Side-chain requirements of a nanobody designed against a bacterial nucleotidyltransferase

Target nucleotidyltransferase: MAARIPVDRARIAEFCRRHHIRRLALFGSVLRDDFRPDSDVDVLVEFEPGRTPGLAFFSMQDELSELLGRRVDLNTPGDLSRYFRDEVLREAENQYVAA

Starting nanobody: QVQLQESGGGLVMTGGSLRLSCAVSGRTGSIKIFAWFRQAPGKEREFVSGMIKSIGTTYSADSVKDRFTISRDKTKNTVYLQMNSLKPEDTAVYYCAAARRFRGDLDLEPEGYDYWGQGTQVTVSS

Co-folded model of the target and the binder:
């Protein structure tokens, strides 16, 4: 079960450490057969406690888009409604988890 | 854009069934959620049923969850609402909606949605 795009784990880890991210995962169509050329890459991030960014969240989305070579839709768990959150969190594929 | 066009509304007797269709066109790669809302005369637009596009997970309001089912045909780019065991209180204009982002529990509210159809009337009579 692999992402439908190339993922440089070392560059992802460096990005996460710089931005105080304790978990970065992919979910949605990027993991499935219905991933299309015009699809966003759905990314889930969890930040270290107390390190949630303000406006920097949007610049992180742009930076990660450059890193992955594809338009990224960056999400936190709170961006998911309570009716979908648990299933999305279970299906997400980790690309980085802090030690 | 994304454009949404509902069809399939009409008059139906109590206990009957109806299937609404929502034709989806335009640049759909950014859509995260499809949903149906409804608005009865004199009331606010309310959430009926929704679907996460990428994983197909569905959810419906408690008042309809055993009677209404949202589904999608990817090849026709069409979202459906199958409505069974219809009651007079289901009478409303039904709207198809789509969101480009997940917005927490605003996904249950009209404010969480970016694109809307024009609506189709469903009337349930005795």
């Amino acid at each position: 079960m692999a992402a439908r795009i190339p993922v440089d784990r070392a560059r992802i880890a460096e990005f996460c450490r710089r931005h105080h991210i304790r978990r970065l995962a992919l979910f949605g169509s990027v993991l499935r057969d219905d991933f299309r050329p015009d699809s966003d890459v759905d990314v889930l991030v969890e930040f270290e406690p107390g390190r949630t960014p303000g406006l920097a969240f949007f610049s992180m989305q742009d930076e990660l888009s450059e890193l992955l070579g594809r338009r990224v839709d960056l999400n936190t768990p709170g961006d998911l409604s309570r009716y979908f959150r648990d299933e999305v969190l279970r299906e997400a594929e980790n690309q980085y988890v802090a030690a | 854009q994304v454009q949404l066009q509902e069809s399939g509304g009409g008059l139906v007797m109590t206990g009957g069934s109806l299937r609404l269709s929502c034709a989806v066109s335009g640049r759909t790669g950014s859509i995260k959620i499809f949903a149906w809302f409804r608005q009865a005369p004199g009331k606010e637009r309310e959430f009926v049923s929704g679907m996460i596009k990428s994983i197909g997970t569905t959810y419906s309001a408690d008042s309809v969850k055993d009677r209404f089912t949202i589904s999608r045909d990817k090849t026709k780019n069409t979202v459906y609402l199958q409505m069974n065991s219809l009651k007079p209180e289901d009478t409303a204009v039904y709207y198809c909606a789509a969101a480009r982002r997940f917005r927490g529990d605003l996904d249950l509210e009209p404010e969480g949605y970016d694109y809307w159809g024009q609506g189709t009337q469903v009337t349930v009579s005795s």

The site combined an acidic patch, formed by target Asp40, Asp42 and Asp73, with a hydrophobic surface that included Phe27, Leu80, Tyr83 and Phe84. Binder Lys32 in CDR1 and Arg101 in CDR3 paired with the acids. CDR3 also followed the target from Asp79 to Tyr83, while CDR2 lay against target Gly28, Ser29, Arg32, Tyr83, Phe84 and Glu87. Residues were numbered sequentially along each chain, without an antibody scheme.

All structures and outcomes were computed, with effects on binding inferred from modelled complexes rather than measured. Each variant was made from the best design so far, called the parent, and compared with it.

1. S54P underperformed the parent in silico. Binder Ser54, in CDR2, had rested against target Gly28 and Ser29 and made a backbone hydrogen bond to Arg32. The proline variant could not be placed reliably on the target. Proline restricts the backbone and lacks an amide hydrogen, so it may have disturbed the loop shape that supported those contacts. Serine was retained.

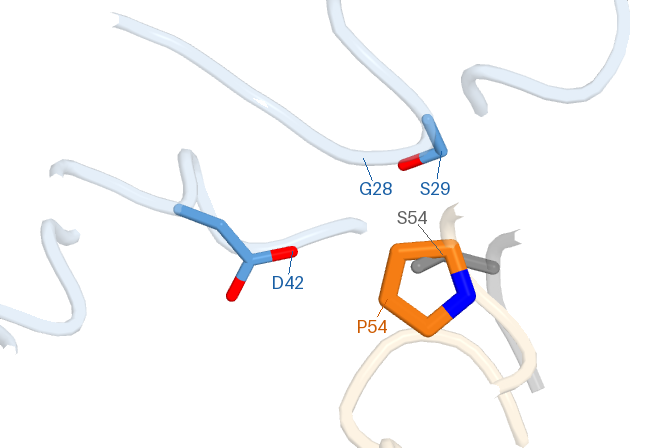
The S54P edit beside target Gly28, Ser29 and Asp42, with the old side chain in gray, the new one in orange and target residues in blue. The close-ups each come from a single predicted structure, whose polar contacts are dashed; the text counts only contacts that most of the models share.

2. G29H/G104K also underperformed and was discarded. Binder Gly29 in CDR1 had only grazed target Asp38, Ser39 and Asp40, whereas Gly104 in CDR3 had formed a main-chain hydrogen bond with target Asp79. No dependable binding arrangement emerged for the variant. Either glycine may have provided space or backbone freedom that a larger residue removed, but the effects could not be separated.

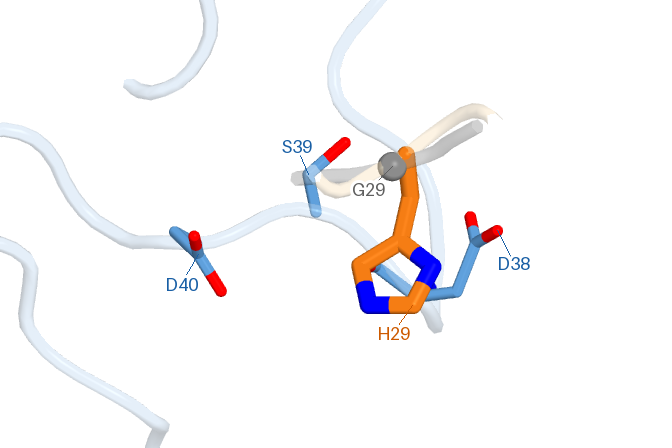
The G29H edit near target Asp38, Ser39 and Asp40, with the variant superimposed on the parent's pose.

3. F102Y/L108V, both in CDR3, outperformed the starting design in silico and became the parent. Binder Tyr102 lay against target Phe27 and Leu80 as phenylalanine had, and binder Val108 kept the leucine's contact with target Tyr83. The edits preserved an aromatic ring and an aliphatic group against hydrophobic partners, while adding a hydroxyl and shortening a side chain. The unchanged contacts explained neither the gain nor which edit produced it.

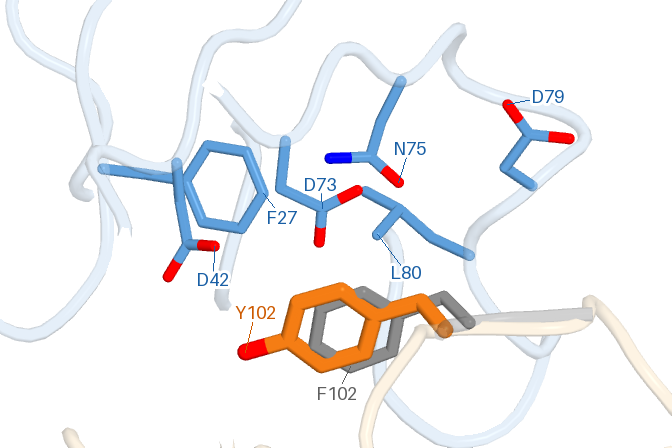
The F102Y edit among target Phe27, Asp42, Asp73 and Leu80.

4. I52M outperformed the parent and was carried forward. In CDR2, binder Ile52 had contacted target Phe84; methionine kept that contact and also reached Val88 on a target helix. Nearby, binder Thr57 gained packing against target Phe84. The longer, unbranched and flexible side chain probably filled this hydrophobic surface more completely.

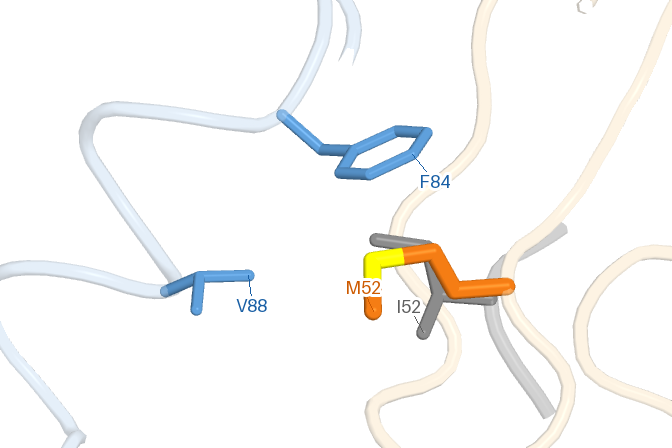
The I52M edit beside target Phe84 and Val88.

5. M52L/G104T underperformed by a wide margin, leaving the parent in place. Binder Leu52 still touched target Phe84 but no longer reached Val88. Binder Thr104 kept the main-chain bond to target Asp79 and added a hydrogen bond to the Leu80 backbone, yet neighbouring binder Asp105 lost its salt bridge and hydrogen bond with target Arg82. New hydrogen bonds elsewhere, to target Asp38, Asp42 and Ser81, apparently did not compensate. Either edit could have been responsible.

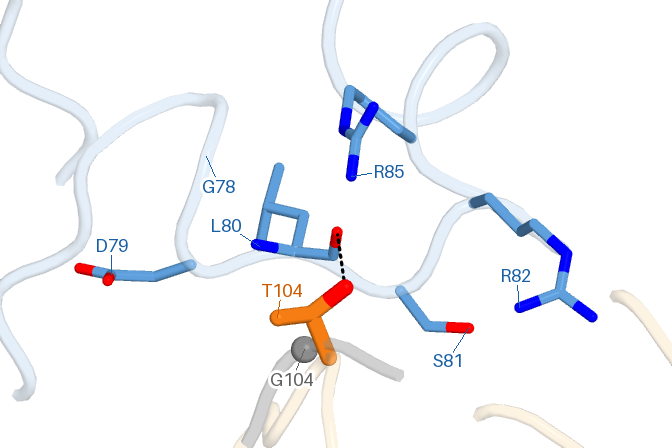
The G104T edit near target Asp79, Leu80, Ser81 and Arg82.

6. With D107L, the design underperformed in silico. Binder Asp107 in CDR3 had lain against target Ser81, and leucine extended this contact to Phe84. Binder Lys32 and Ser54 also gained contacts, but binder Asp105 lost its hydrogen bond to the target Arg82 backbone, and binder Thr57 its packing on target Glu87. The added hydrophobic contact may have come at the cost of the surrounding fit, and aspartate was kept.

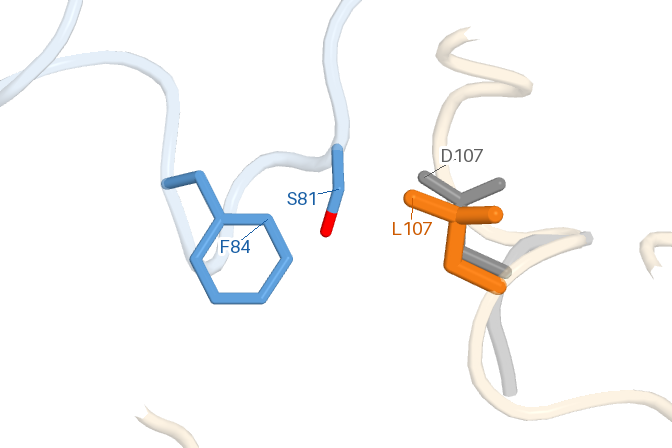
The D107L edit beside target Ser81 and Phe84.

7. Y59S/R103L greatly underperformed the parent and was dropped. The ring of binder Tyr59 in CDR2 had spanned target Tyr83 and Phe84, whereas serine reached only Tyr83; binder Val108 also lost its contact with that tyrosine. Binder position 103 only brushed target Asp79, whether arginine or leucine. Lost aromatic packing was a plausible cause, although removing a positive charge near an acidic surface could also have contributed.

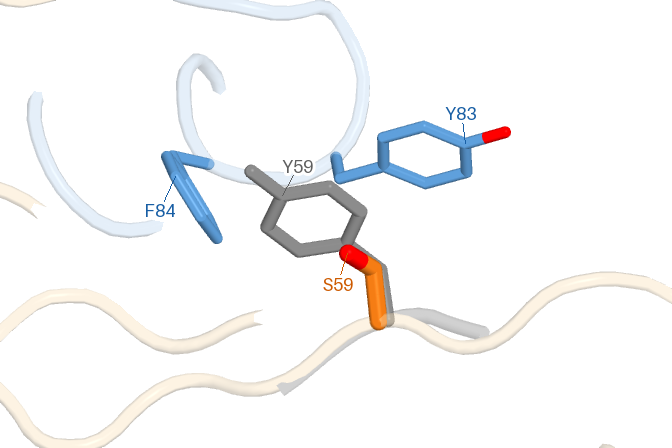
The Y59S edit beside target Tyr83 and Phe84.

8. I55L performed on a par with the parent in silico and was not adopted. Binder Ile55 in CDR2 had touched target Arg32, Glu87, Val88 and Glu91. Leucine kept only Glu87 and Val88, and binder Thr57 lost its packing against target Glu87. The lost contacts thus seemed to matter little, provided that a similarly sized aliphatic group remained against the helix.

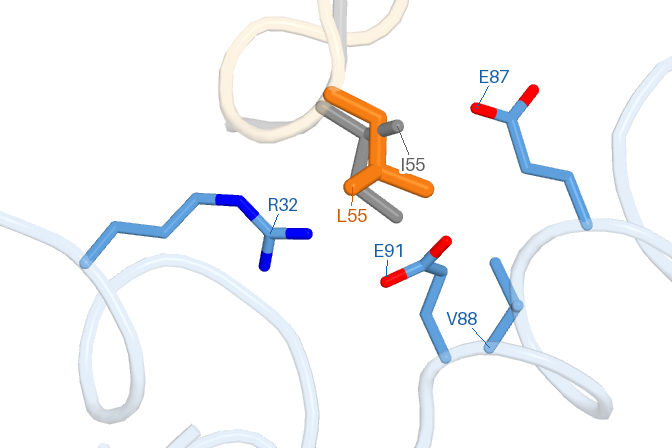
The I55L edit among target Arg32, Glu87, Val88 and Glu91.

9. Y102R underperformed severely. In the parent, binder Tyr102 sat among target Phe27, Leu80 and Phe84; with arginine, the prediction gave no reliable complex. Although target acids lay nearby, a flexible, charged side chain was probably a poor substitute for a ring in this hydrophobic cluster. This single edit showed how strongly the predicted interface depended on position 102, and tyrosine stayed.

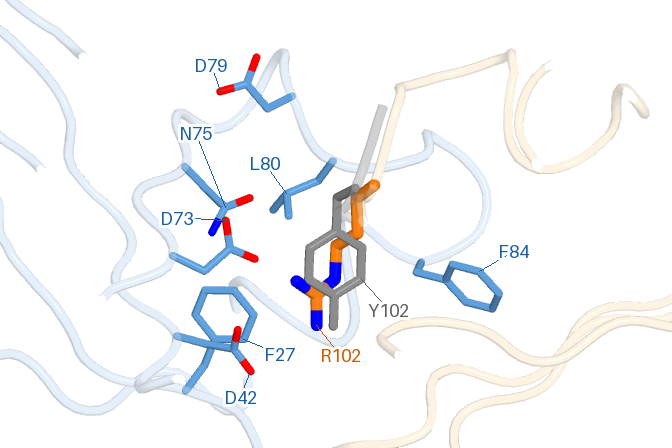
The Y102R edit among target Phe27, Asp42, Asp73, Leu80 and Phe84.

10. Y102E/D105Y likewise underperformed heavily in silico and was rejected. The edits removed both the ring of binder Tyr102 and the carboxylate through which binder Asp105 paired with target Arg82, and the variant had no trustworthy pose. Glutamate would be expected to suit neither the hydrophobic cluster nor the acids around it, but its share of the loss was not isolated.

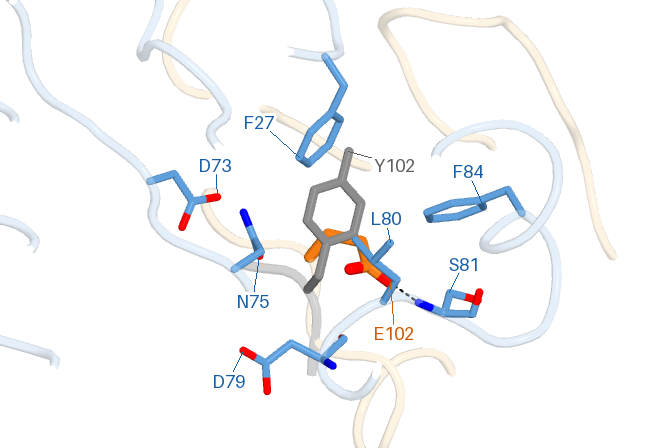
The Y102E edit among target Phe27, Asp73, Asp79, Leu80 and Phe84.

11. S54Q/R101H underperformed, so the parent stood. Binder Gln54 touched target Gly28 and Ser29 but lacked the serine's backbone hydrogen bond to Arg32. In CDR3, binder His101 made a hydrogen bond to target Asp73 where arginine had made a salt bridge. Histidine, shorter and mostly uncharged, was probably a poorer partner for this acid, though the CDR2 change could equally have mattered.

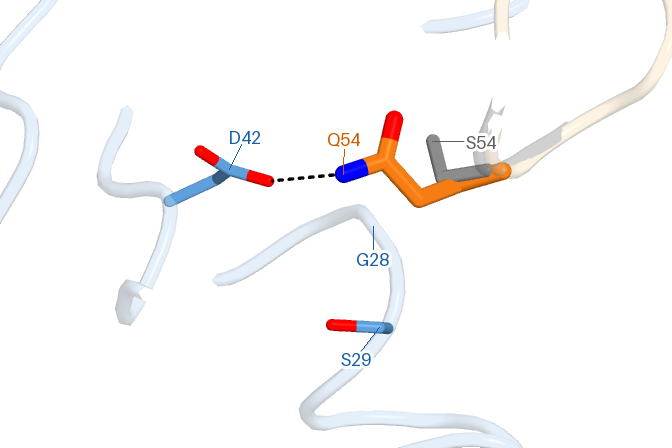
The S54Q edit beside target Gly28, Ser29 and Asp42.

12. The S30L/T57Y variant underperformed in silico and was set aside. Binder position 30 in CDR1 stayed at the fringe of the interface, near target Arg71. Binder Tyr57 preserved the threonine's packing on target Phe84 and Glu87 but lost the hydrogen bond to Glu87. Packing on target Asp73 and Glu91 was also lost elsewhere. A small hydroxyl-bearing residue may have fitted position 57 better, although a cost from the leucine could not be excluded.

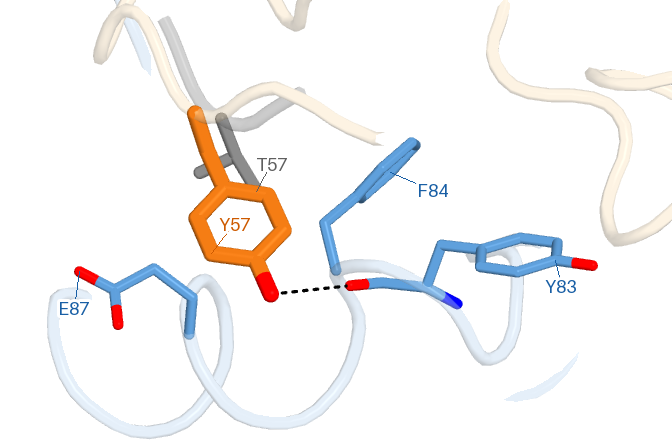
The T57Y edit beside target Tyr83, Phe84 and Glu87.

13. T57S/Y102Q underperformed by a large margin and was not kept. Binder Ser57 retained the contact with target Phe84 and the hydrogen bond to Glu87, though not the packing on it. Binder Gln102 held only target Leu80, losing Phe27 and Phe84, and binder Asp105 lost its hydrogen bond to the target Arg82 backbone. Loss of the ring was the likelier cause, in keeping with the arginine and glutamate variants, but neither edit was tested alone.

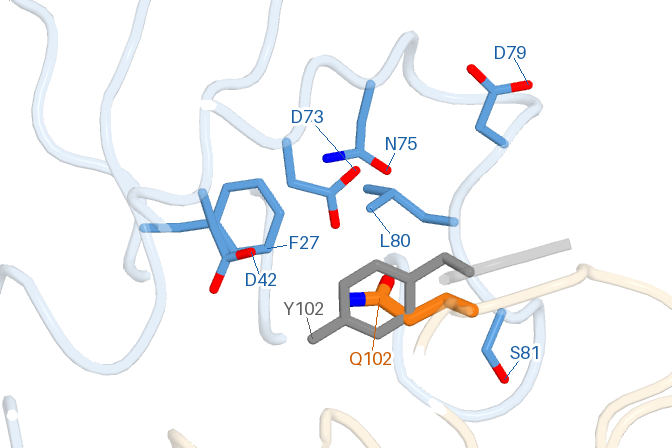
The Y102Q edit among target Phe27, Asp42, Asp73 and Leu80.

14. I31T/I55L outperformed the parent in silico and replaced it. Binder position 31 in CDR1 made no persistent target contact before or after, and binder Leu55 again lay against target Glu87 and Val88. Binder Met52 now reached target Phe27 and binder Asp107 hydrogen-bonded to target Ser81, while some packing on target Asp73 and Glu87 was lost. Because I55L alone had been neutral, the gain pointed to I31T, by itself or together with leucine. Its effect was presumably indirect, perhaps through the shape of CDR1.

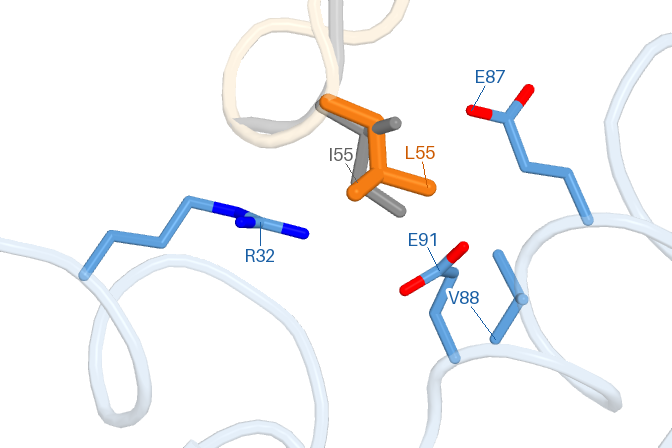
The I55L edit of this pair, shown with target Arg32, Glu87, Val88 and Glu91.

15. G29K/K32E sharply underperformed the new parent and was discarded. Binder Gly29 had made a backbone hydrogen bond to target Asp38, and binder Lys32 had formed salt bridges with target Asp40, Asp42 and Asp73. The variant could not be positioned with confidence. Reversing the charge at position 32 probably turned attraction into repulsion, and replacing the glycine may have added to the damage.

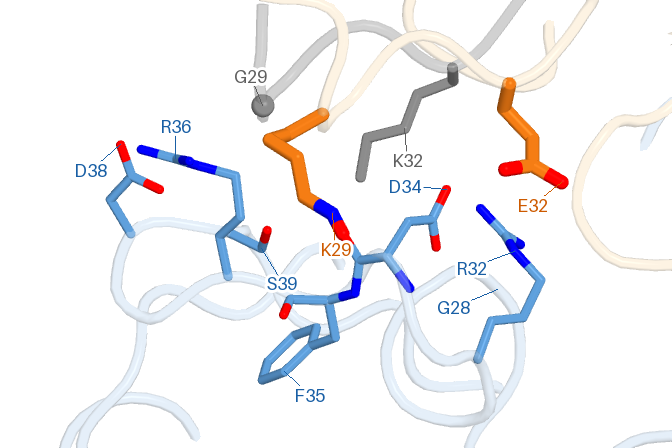
The G29K/K32E edits near target Arg32, Asp34, Arg36, Asp38 and Ser39.

16. R103G underperformed in silico, and arginine was retained. Binder position 103 made only marginal contact with target Asp79 in either form. However, binder Arg101 lost its salt bridge to target Asp73, and binder Asp107 its hydrogen bond to target Ser81. Glycine may have loosened CDR3, or the lost charge may have lessened attraction to the acidic site, suggesting that a residue with little direct contact could still support its neighbours.

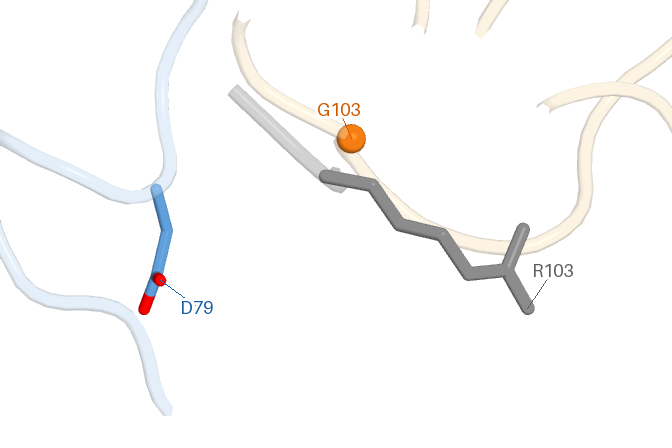
The R103G edit beside target Asp79.

The best design overall was variant 14, which carried I31T/I52M/I55L/F102Y/L108V. It far outperformed the starting nanobody in silico, and its interface was predicted with confidence.

Final nanobody: QVQLQESGGGLVMTGGSLRLSCAVSGRTGSTKIFAWFRQAPGKEREFVSGMMKSLGTTYSADSVKDRFTISRDKTKNTVYLQMNSLKPEDTAVYYCAAARRYRGDLDVEPEGYDYWGQGTQVTVSS

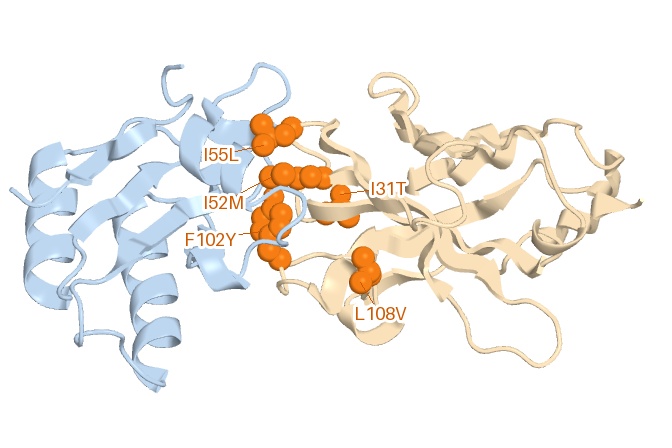
The final complex, with the target in pale blue, the binder in pale orange and side chains that differ from the start as orange spheres.

The predictions favored a binder that covered the target's hydrophobic surface while matching the charges around it. An aromatic ring at binder position 102 suited target Phe27, Leu80 and Phe84, and methionine at binder position 52 spanned target Phe27, Phe84 and Val88. Binder Tyr59 and an aliphatic residue at 108 covered target Tyr83, while binder position 55 accepted isoleucine or leucine against the helix. For the polar contacts, the favored designs kept binder Lys32 and Arg101 facing the acidic patch, Asp105 facing target Arg82, and small hydroxyl-bearing residues at binder positions 54 and 57. Binder Thr31 appeared to help indirectly.

The predictions disfavored charged or non-aromatic polar replacements at binder position 102, proline at 54, glycine at 103 and leucine at 107. On the less certain evidence of paired edits, they also disfavored an acid at 32, a small residue at 59 and replacement of the glycines at 29 and 104. Added contacts tended not to help when they came at the expense of the existing polar bonds along CDR3.